# A nanobody against an SCP domain protein

The target is an SCP domain-containing protein from Bacteroidota, possibly one domain of a longer chain.

Target sequence: MLKLVNDTRLAGCNCGTTVMPPVAALTWNINLGAAAIGHSKYIASIKSLTHSSANGDNVGARVKATGYNWTTVGENIAVGQTTEVQVFNDWIKSEDHCKNIMNAAFKEMGAAKTDNYWVQDFAAK

Starting nanobody: QVQLVETGGGLVQAGGSLRLSCAASGRTSDIGTMAWFRQAPGTEREFVALIDWEDKTKYADSVKGRFVISRDNDKNMAYLQMNSLKSEDTAIYYCGAIPKGISGPRHHSDLYDYWGQGTQVTVSS

Predicted starting complex, target first:
């Protein structure tokens, strides 16, 4: 996943009708990975796509709970894709998901999959 | 916290117009994107229109060309001008807001942490 994201970030792309210029590569962050694992398990257990936790927390609260003090944070979720290439391409085709991937403000990412539920978290300190 | 209060709902004849207002109070510096959603009986809450902090707008296809979203940051207000109303526009209209610094697919209601109580719009033939 990180390589797919960084290859696209370094090349630039179009998100819908918006031209997104090349942006710096992301680094993997263990706290973002932990938040992504936890949320992927939750949405798989309830068989529902939601950015909300059982207690109503958003991605910002989940990431902060790992000890990551973000200034900006974003999340992409999906269900049903069987490969990272499939889910990545589907996110790129969706304007707001693509804009998360291409967001110049993000410095770090984490990602996880549970069953066929995919979570991708981005942030900067 | 942030509180949102909708006003301007009511009964209107098909082809008529209404203007909805959303007043924000409390920690208004925590507000990013503001949006309108609507819910008819027996349906899920659906996206209507959004406006971000740069005054960029998006609309659902069903309201494009008929509805106009705007915001007044000095008054902490968002507005929905609804023209050429149809019976299909009958719903409870909700004002929602995304916390500042949260990024994601803004047409998804679960990205919004702040909600008003809703205002009824009824379009009669």
């Amino acid at each position: 996943m990180l390589k797919l994201v960084n290859d696209t970030r370094l090349a630039g792309c179009n998100c819908g009708t918006t031209v997104m210029p090349p942006v710096a590569a992301l680094t993997w962050n263990i706290n973002l990975g932990a938040a992504a694992i936890g949320h992927s398990k939750y949405i798989a257990s309830i068989k529902s796509l939601t950015h909300s936790s059982a207690n109503g927390d958003n991605v910002g609260a989940r990431v902060k709970a790992t000890g990551y003090n973000w200034t900006t944070v974003g999340e992409n979720i999906a269900v049903g894709q069987t490969t990272e290439v499939q889910v990545f391409n589907d996110w790129i085709k969706s304007e707001d998901h693509c804009k998360n991937i291409m967001n110049a403000a993000f410095k770090e990412m984490g990602a996880a999959k549970t069953d066929n539920y995919w979570v991708q978290d981005f942030a900067a300190k | 916290q942030v509180q949102l209060v909708e006003t301007g709902g009511g009964l209107v004849q098909a082809g008529g117009s209404l203007r909805l207002s959303c007043a924000a109070s409390g920690r208004t510096s925590d507000i990013g994107t503001m949006a309108w959603f609507r819910q008819a009986p027996g349906t899920e809450r659906e996206f209507v229109a959004l406006i971000d902090w740069e005054d960029k707008t998006k609309y659902a296809d069903s309201v494009k060309g008929r509805f106009v979203i705007s915001r007044d940051n000095d008054k902490n207000m968002a507005y929905l001008q609804m023209n050429s109303l149809k019976s299909e526009d009958t719903a409870i209209y909700y004002c929602g807001a995304i916390p500042k610094g949260i990024s994601g697919p803004r047409h998804h209601s679960d990205l919004y942490d702040y909600w008003g109580q809703g205002t009824q719009v009824t379009v009669s033939s």

Numbering runs sequentially along each chain. The target's site includes a strand (Thr71 to Asn76), loops bearing Thr50, His51 and Asn58, and helices bearing Val59, Asp96 and His97. The binder meets it mainly through its third variable loop, CDR3. Structures and outcomes are all computed, not measured, with each mutation's effect inferred from a prediction of the interface.

## CDR3 between the target's histidines and strand

Round 1 gives the binder histidine in place of Pro105 and valine in place of Asp110. The proline rests against target His51 and His97, while the aspartate hydrogen-bonds to target Thr50 and the His51 backbone. The pair is expected to weaken binding, and no reliable complex emerges. Either mutation could be responsible.

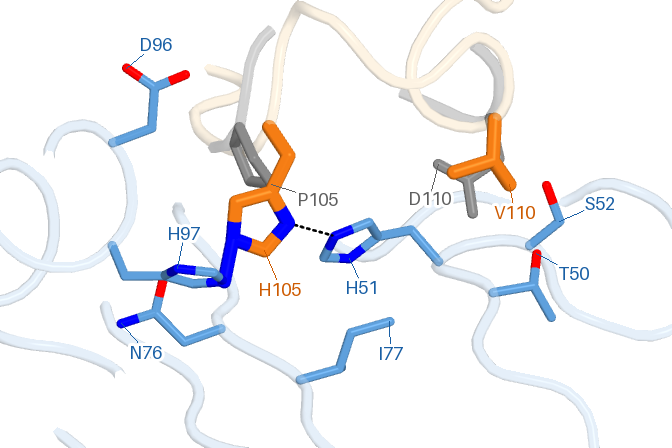
Histidine at binder 105 and valine at 110 near target Thr50, His51 and His97, with old side chains gray, new ones orange and target residues blue. Here and below, any dashes link polar atoms that lie close in one sampled model; the text goes by what most predictions agree on, which may be fewer bonds.

Round 2 returns to the starting binder, with arginine in place of Lys100 and leucine in place of Ser103. The lysine grazes target Trp70; the serine pairs backbones with target Val73 and hydrogen-bonds to target Asn100. Predicted binding goes down, and the binder's placement is uncertain. Leucine's side chain cannot hydrogen-bond, which may contribute.

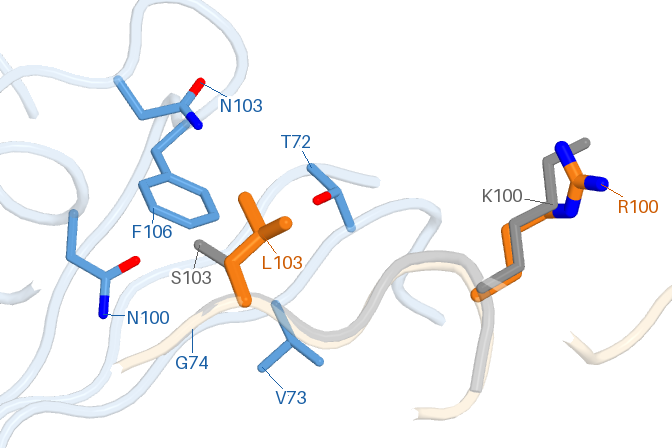
The binder's Leu103 and Arg100 mutations, with target Val73, Asn100 and Phe106.

Round 3 tries isoleucine in place of the binder's Pro105, beside the target histidines, and phenylalanine in place of Arg106, which forms a salt bridge and backbone hydrogen bond with target Asp96. This variant is modelled as a poorer binder than the start. With no dependable structure, the two effects cannot be separated.

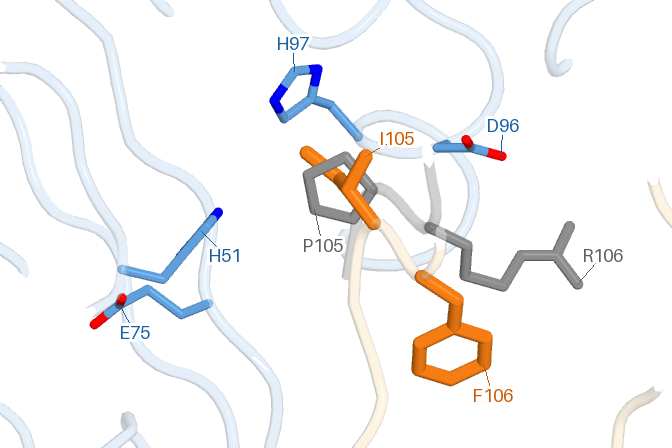
Isoleucine at binder 105 and phenylalanine at 106 near target His51, Asp96 and His97.

Round 4 combines leucine in place of the binder's Ser103 with glycine in place of Pro105, altering residues that meet the target's strand and histidines. With these built in, the target is predicted to find a looser partner, and no clear docking results. Proline restricts the backbone, so all three of its replacements may loosen a useful bend, though none is tested alone.

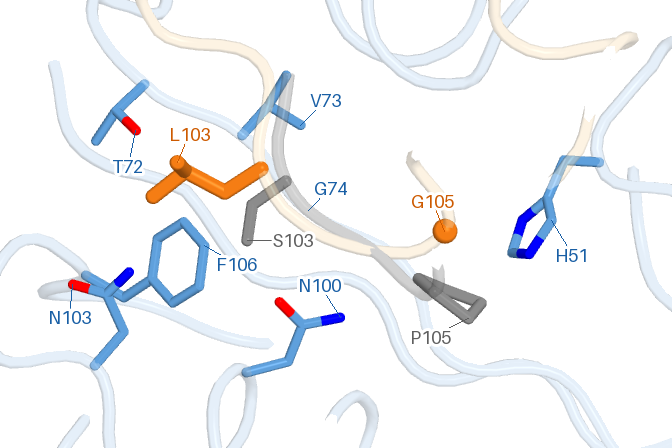
Leucine at binder 103 and glycine at 105 near target His51, Val73 and Asn100.

Round 5 puts tyrosine in place of the binder's Gly104 and glutamate in place of His108. The glycine lightly brushes target Glu75, Asp96 and Asn100, and the histidine brushes target His51. The combination seems unfavorable to predicted binding and gives no trustworthy arrangement. There may be little room for a ring here.

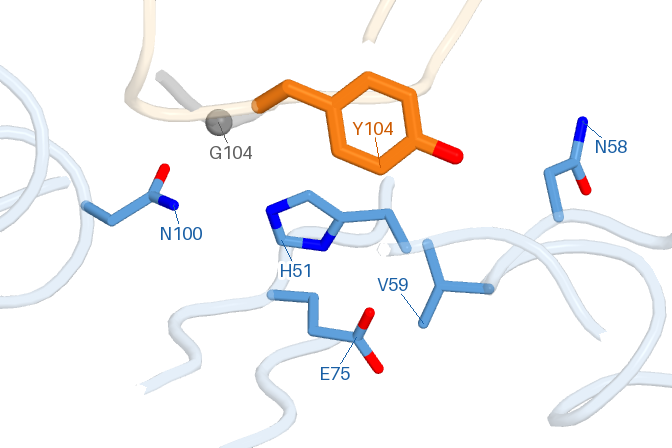
Tyrosine at binder 104 near target His51, Glu75 and Asn100.

Round 6 revisits those light contacts, with leucine in place of the binder's Gly104 and again glutamate in place of His108. The prediction: a worse binder, with no settled position. Bulk at 104 could explain both rounds, but so could the shared glutamate. The starting design remains the best so far.

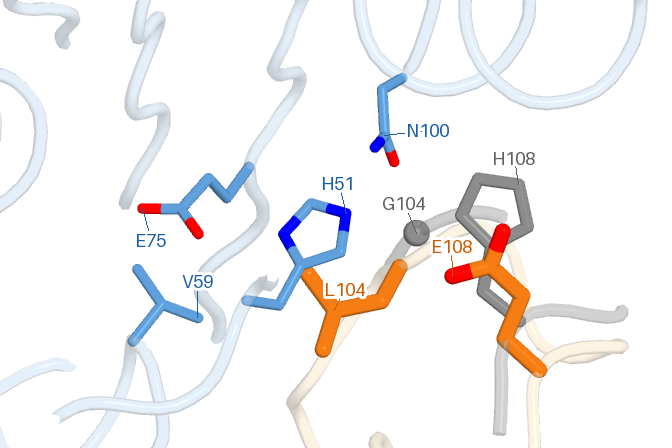
Leucine at binder 104 and glutamate at 108 near target His51, Glu75 and Asn100.

## The flanks of CDR3

Round 7 introduces glutamate in place of the binder's Pro99, which only skims target Asn58, and threonine in place of Asp110, which lies against target Thr50 and His51. Together they are expected to improve binding greatly, and both carry forward.

Binder Glu99 now hydrogen-bonds to target Asn58, and binder Ile102 shifts its packing from target Trp70 to Asn58. Thr110 loses the hydrogen bond to target Thr50 but still lies against it, keeps the His51 backbone bond, and adds one from its own backbone to Ser52. Better polar pairing on both flanks may explain the gain, though neither mutation can take sole credit.

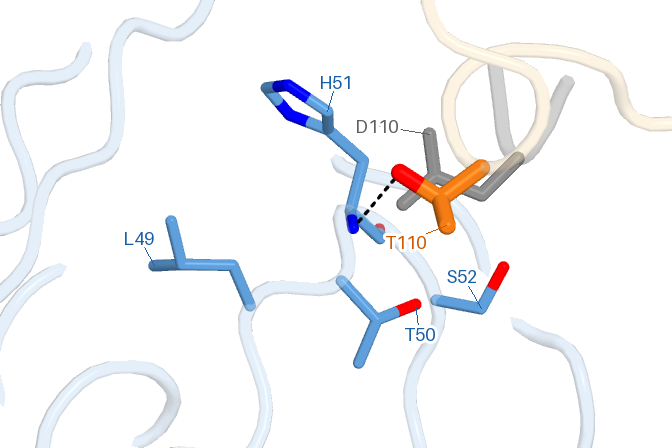
Threonine at binder 110 beside target Leu49, Thr50, His51 and Ser52.

Round 8 uses arginine in place of the binder's Lys100, still at the edge of target Trp70, and tyrosine in place of Arg106, now bonded to target Asp96 only through its backbone. Predicted binding stays about level with the best design so far, and neither is kept. Both contacts persist, and binder Glu99 settles against target Trp70. A backbone bond needs no particular side chain, which may explain the tolerance.

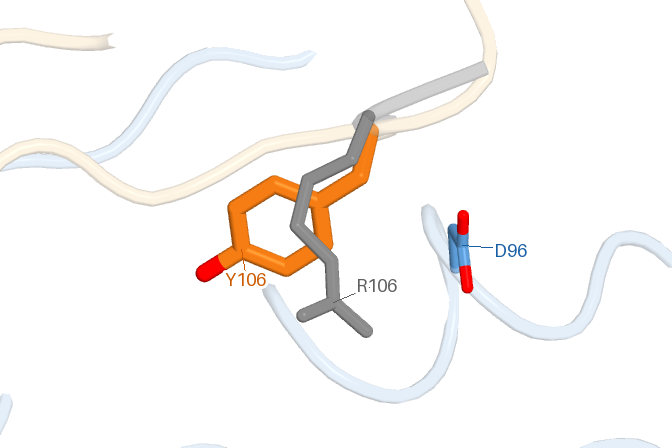
Tyrosine at binder 106 beside target Asp96.

## CDR3 along the target's strand

Round 9 tests glutamate in place of the binder's Ile102, which nestles against target Asn58 and Val59. The variant is modelled as a far worse binder than the best design so far, with no credible complex. This lone mutation probably forces a charge into a spot suited to hydrocarbon.

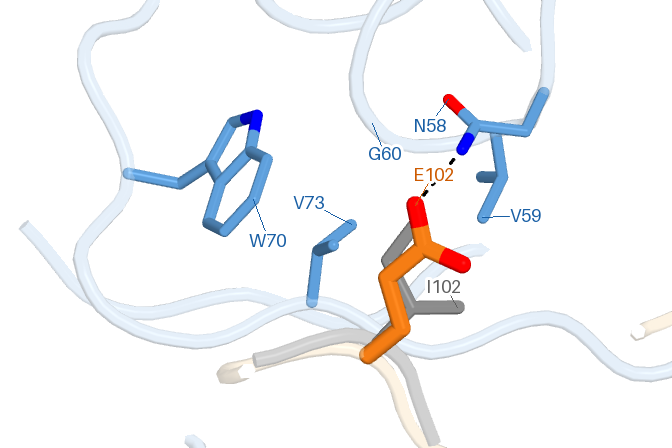
Glutamate at binder 102 near target Asn58, Val59 and Trp70.

Round 10 has methionine in place of the binder's Gly101, whose backbone bonds to target Thr72 and Val73, and valine in place of Arg106, next to target Asp96. Given these, the target is predicted to find a much looser partner, and the docking is unresolved. A side chain at 101 may obstruct the close backbone approach, although the valine could also be responsible.

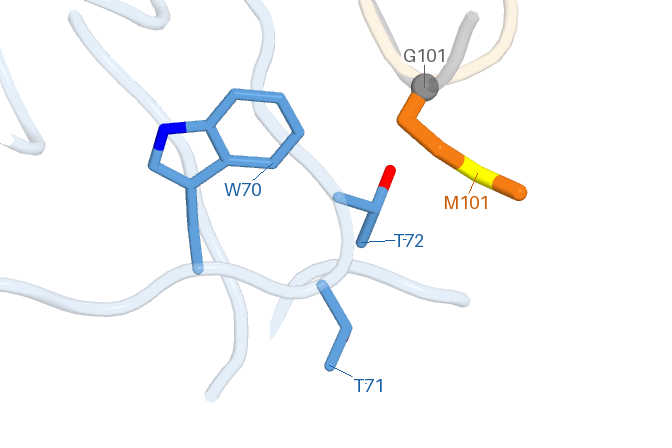
Methionine at binder 101 near target Trp70, Thr71 and Thr72.

Round 11 brings arginine in place of the binder's Ser103 and tyrosine in place of Arg106. The serine pairs backbones with target Val73 and Glu75 and bonds to target Asn100; Arg106 bonds to target Asp96. The pair appears favorable to predicted binding and joins the best design so far.

Arg103 keeps the Val73 pairing, gives up Glu75 and Asn100, bonds to target Thr72 and lies against target Phe106. The backbone of binder Gly104 takes up target Asn100, while Tyr106 retains Asp96. Arginine's long, flat-ended side chain suits an aromatic neighbor, and round 8 hints that tyrosine adds little, but neither mutation is isolated.

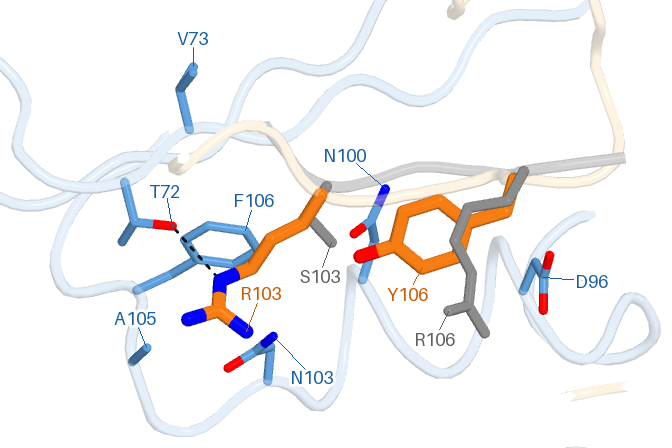
Arginine at binder 103 and tyrosine at 106 with target Thr72, Asp96 and Phe106.

## CDR2 and the target's acidic pair

Round 12 sets aspartate in place of the binder's Lys58, which forms salt bridges with target Glu95 and Asp96. The prediction: a better binder, so the mutation stays. Asp58 makes no lasting target contact; binder His108 comes to rest on target His97, and binder His107 loses a hydrogen bond to target Asp96. These contacts do not readily explain the gain.

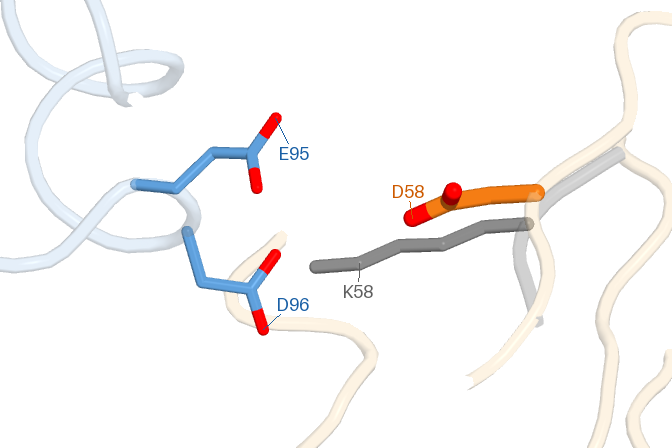
Aspartate at binder 58 with target Glu95 and Asp96.

## CDR3 side chains across the site

Round 13 places asparagine in place of the binder's Arg103, which meets target Thr72, Val73 and Phe106. This is expected to weaken binding, so arginine stays. Asparagine keeps those partners and adds hydrogen bonds to target Asn103 and the Val73 backbone, while binder Asp58 now sits near target Asp96. That repulsion, or the loss of arginine's reach and charge, may outweigh the extra bonds.

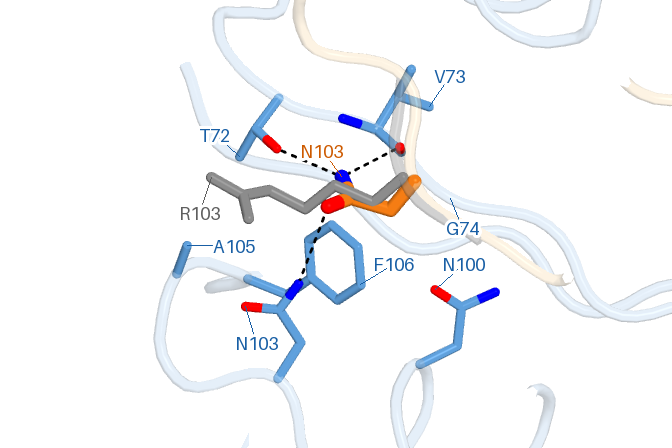
Asparagine at binder 103 near target Thr72, Val73, Asn103 and Phe106.

Round 14 pairs methionine in place of the binder's Ile102, against target Asn58 and Val59, with glutamine in place of Thr110, against target Thr50 to Ser52. Predicted binding falls sharply from the best design so far. Met102 loses Val59, and Gln110 merely leans on His51, without threonine's hydrogen bonds. The Glu99 bond to target Asn58 and the His108 contact with target His97 also vanish. Longer, flexible side chains may fit less snugly than the branched ones.

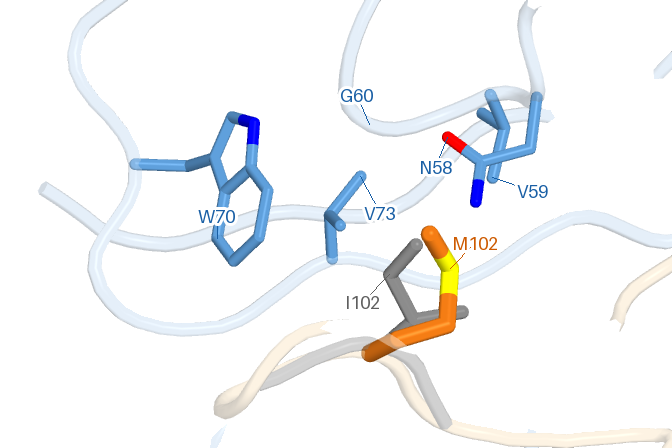
Methionine at binder 102 near target Asn58, Val59 and Trp70.

Round 15 takes tyrosine in place of the binder's Glu99, which bonds to target Asn58 and touches Trp70, and valine in place of Pro105, against target His51, Asp96 and His97. The variant is modelled as a far weaker binder than the best design so far, with no convincing placement. Losing either the polar bond or proline's rigidity could account for this.

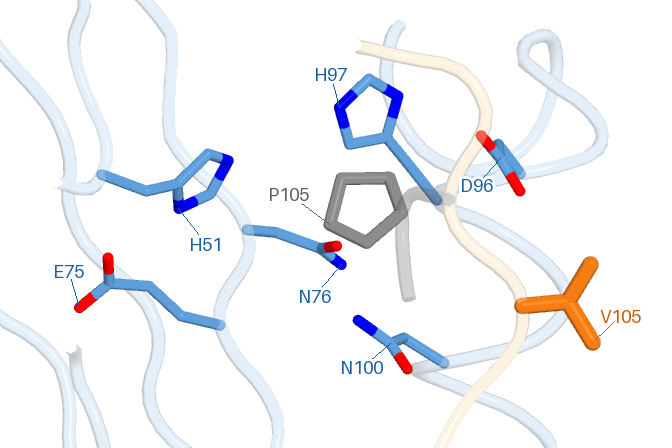
Valine at binder 105, with the variant overlaid on the earlier design's pose, near target His51, Asp96 and His97.

## The whole interface

The best design overall comes from round 12 and carries Asp58, Glu99, Arg103, Tyr106 and Thr110. Its interface is confidently modelled, and its predicted binding is far better than the start's.

Final nanobody: QVQLVETGGGLVQAGGSLRLSCAASGRTSDIGTMAWFRQAPGTEREFVALIDWEDKTDYADSVKGRFVISRDNDKNMAYLQMNSLKSEDTAIYYCGAIEKGIRGPYHHSTLYDYWGQGTQVTVSS

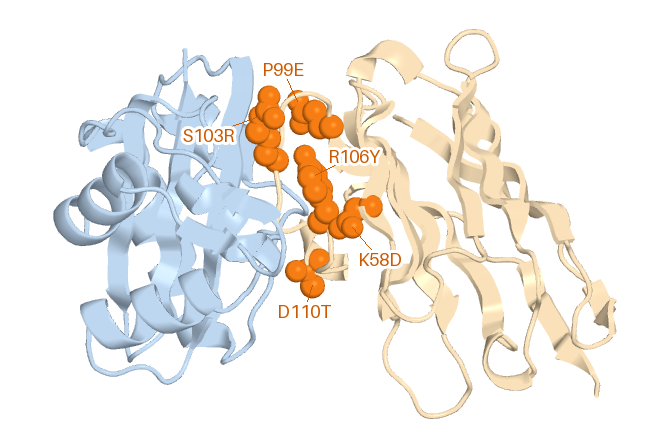
The final complex, with the target pale blue, the binder pale orange and side chains that differ from the start as orange spheres.

The predictions favor a CDR3 whose backbone bonds to the target's strand through Gly101 and Arg103. They favor branched, nonpolar Ile102 against target Val59, long Arg103 against target Phe106, and rigid Pro105 against the histidines. On the flanks, they favor Glu99 and Asp113 bonding to target Asn58, and small, polar Thr110 at the Thr50 loop. Binder position 106 accepts arginine or tyrosine, and at 58 aspartate is preferred to lysine despite the lost salt bridges.

The clearest things to avoid are glutamate at binder 102 and asparagine at 103. The predictions also discourage bulk at 101 or 104, replacing Pro105, and longer side chains at 102 and 110, although those warnings rest on paired mutations.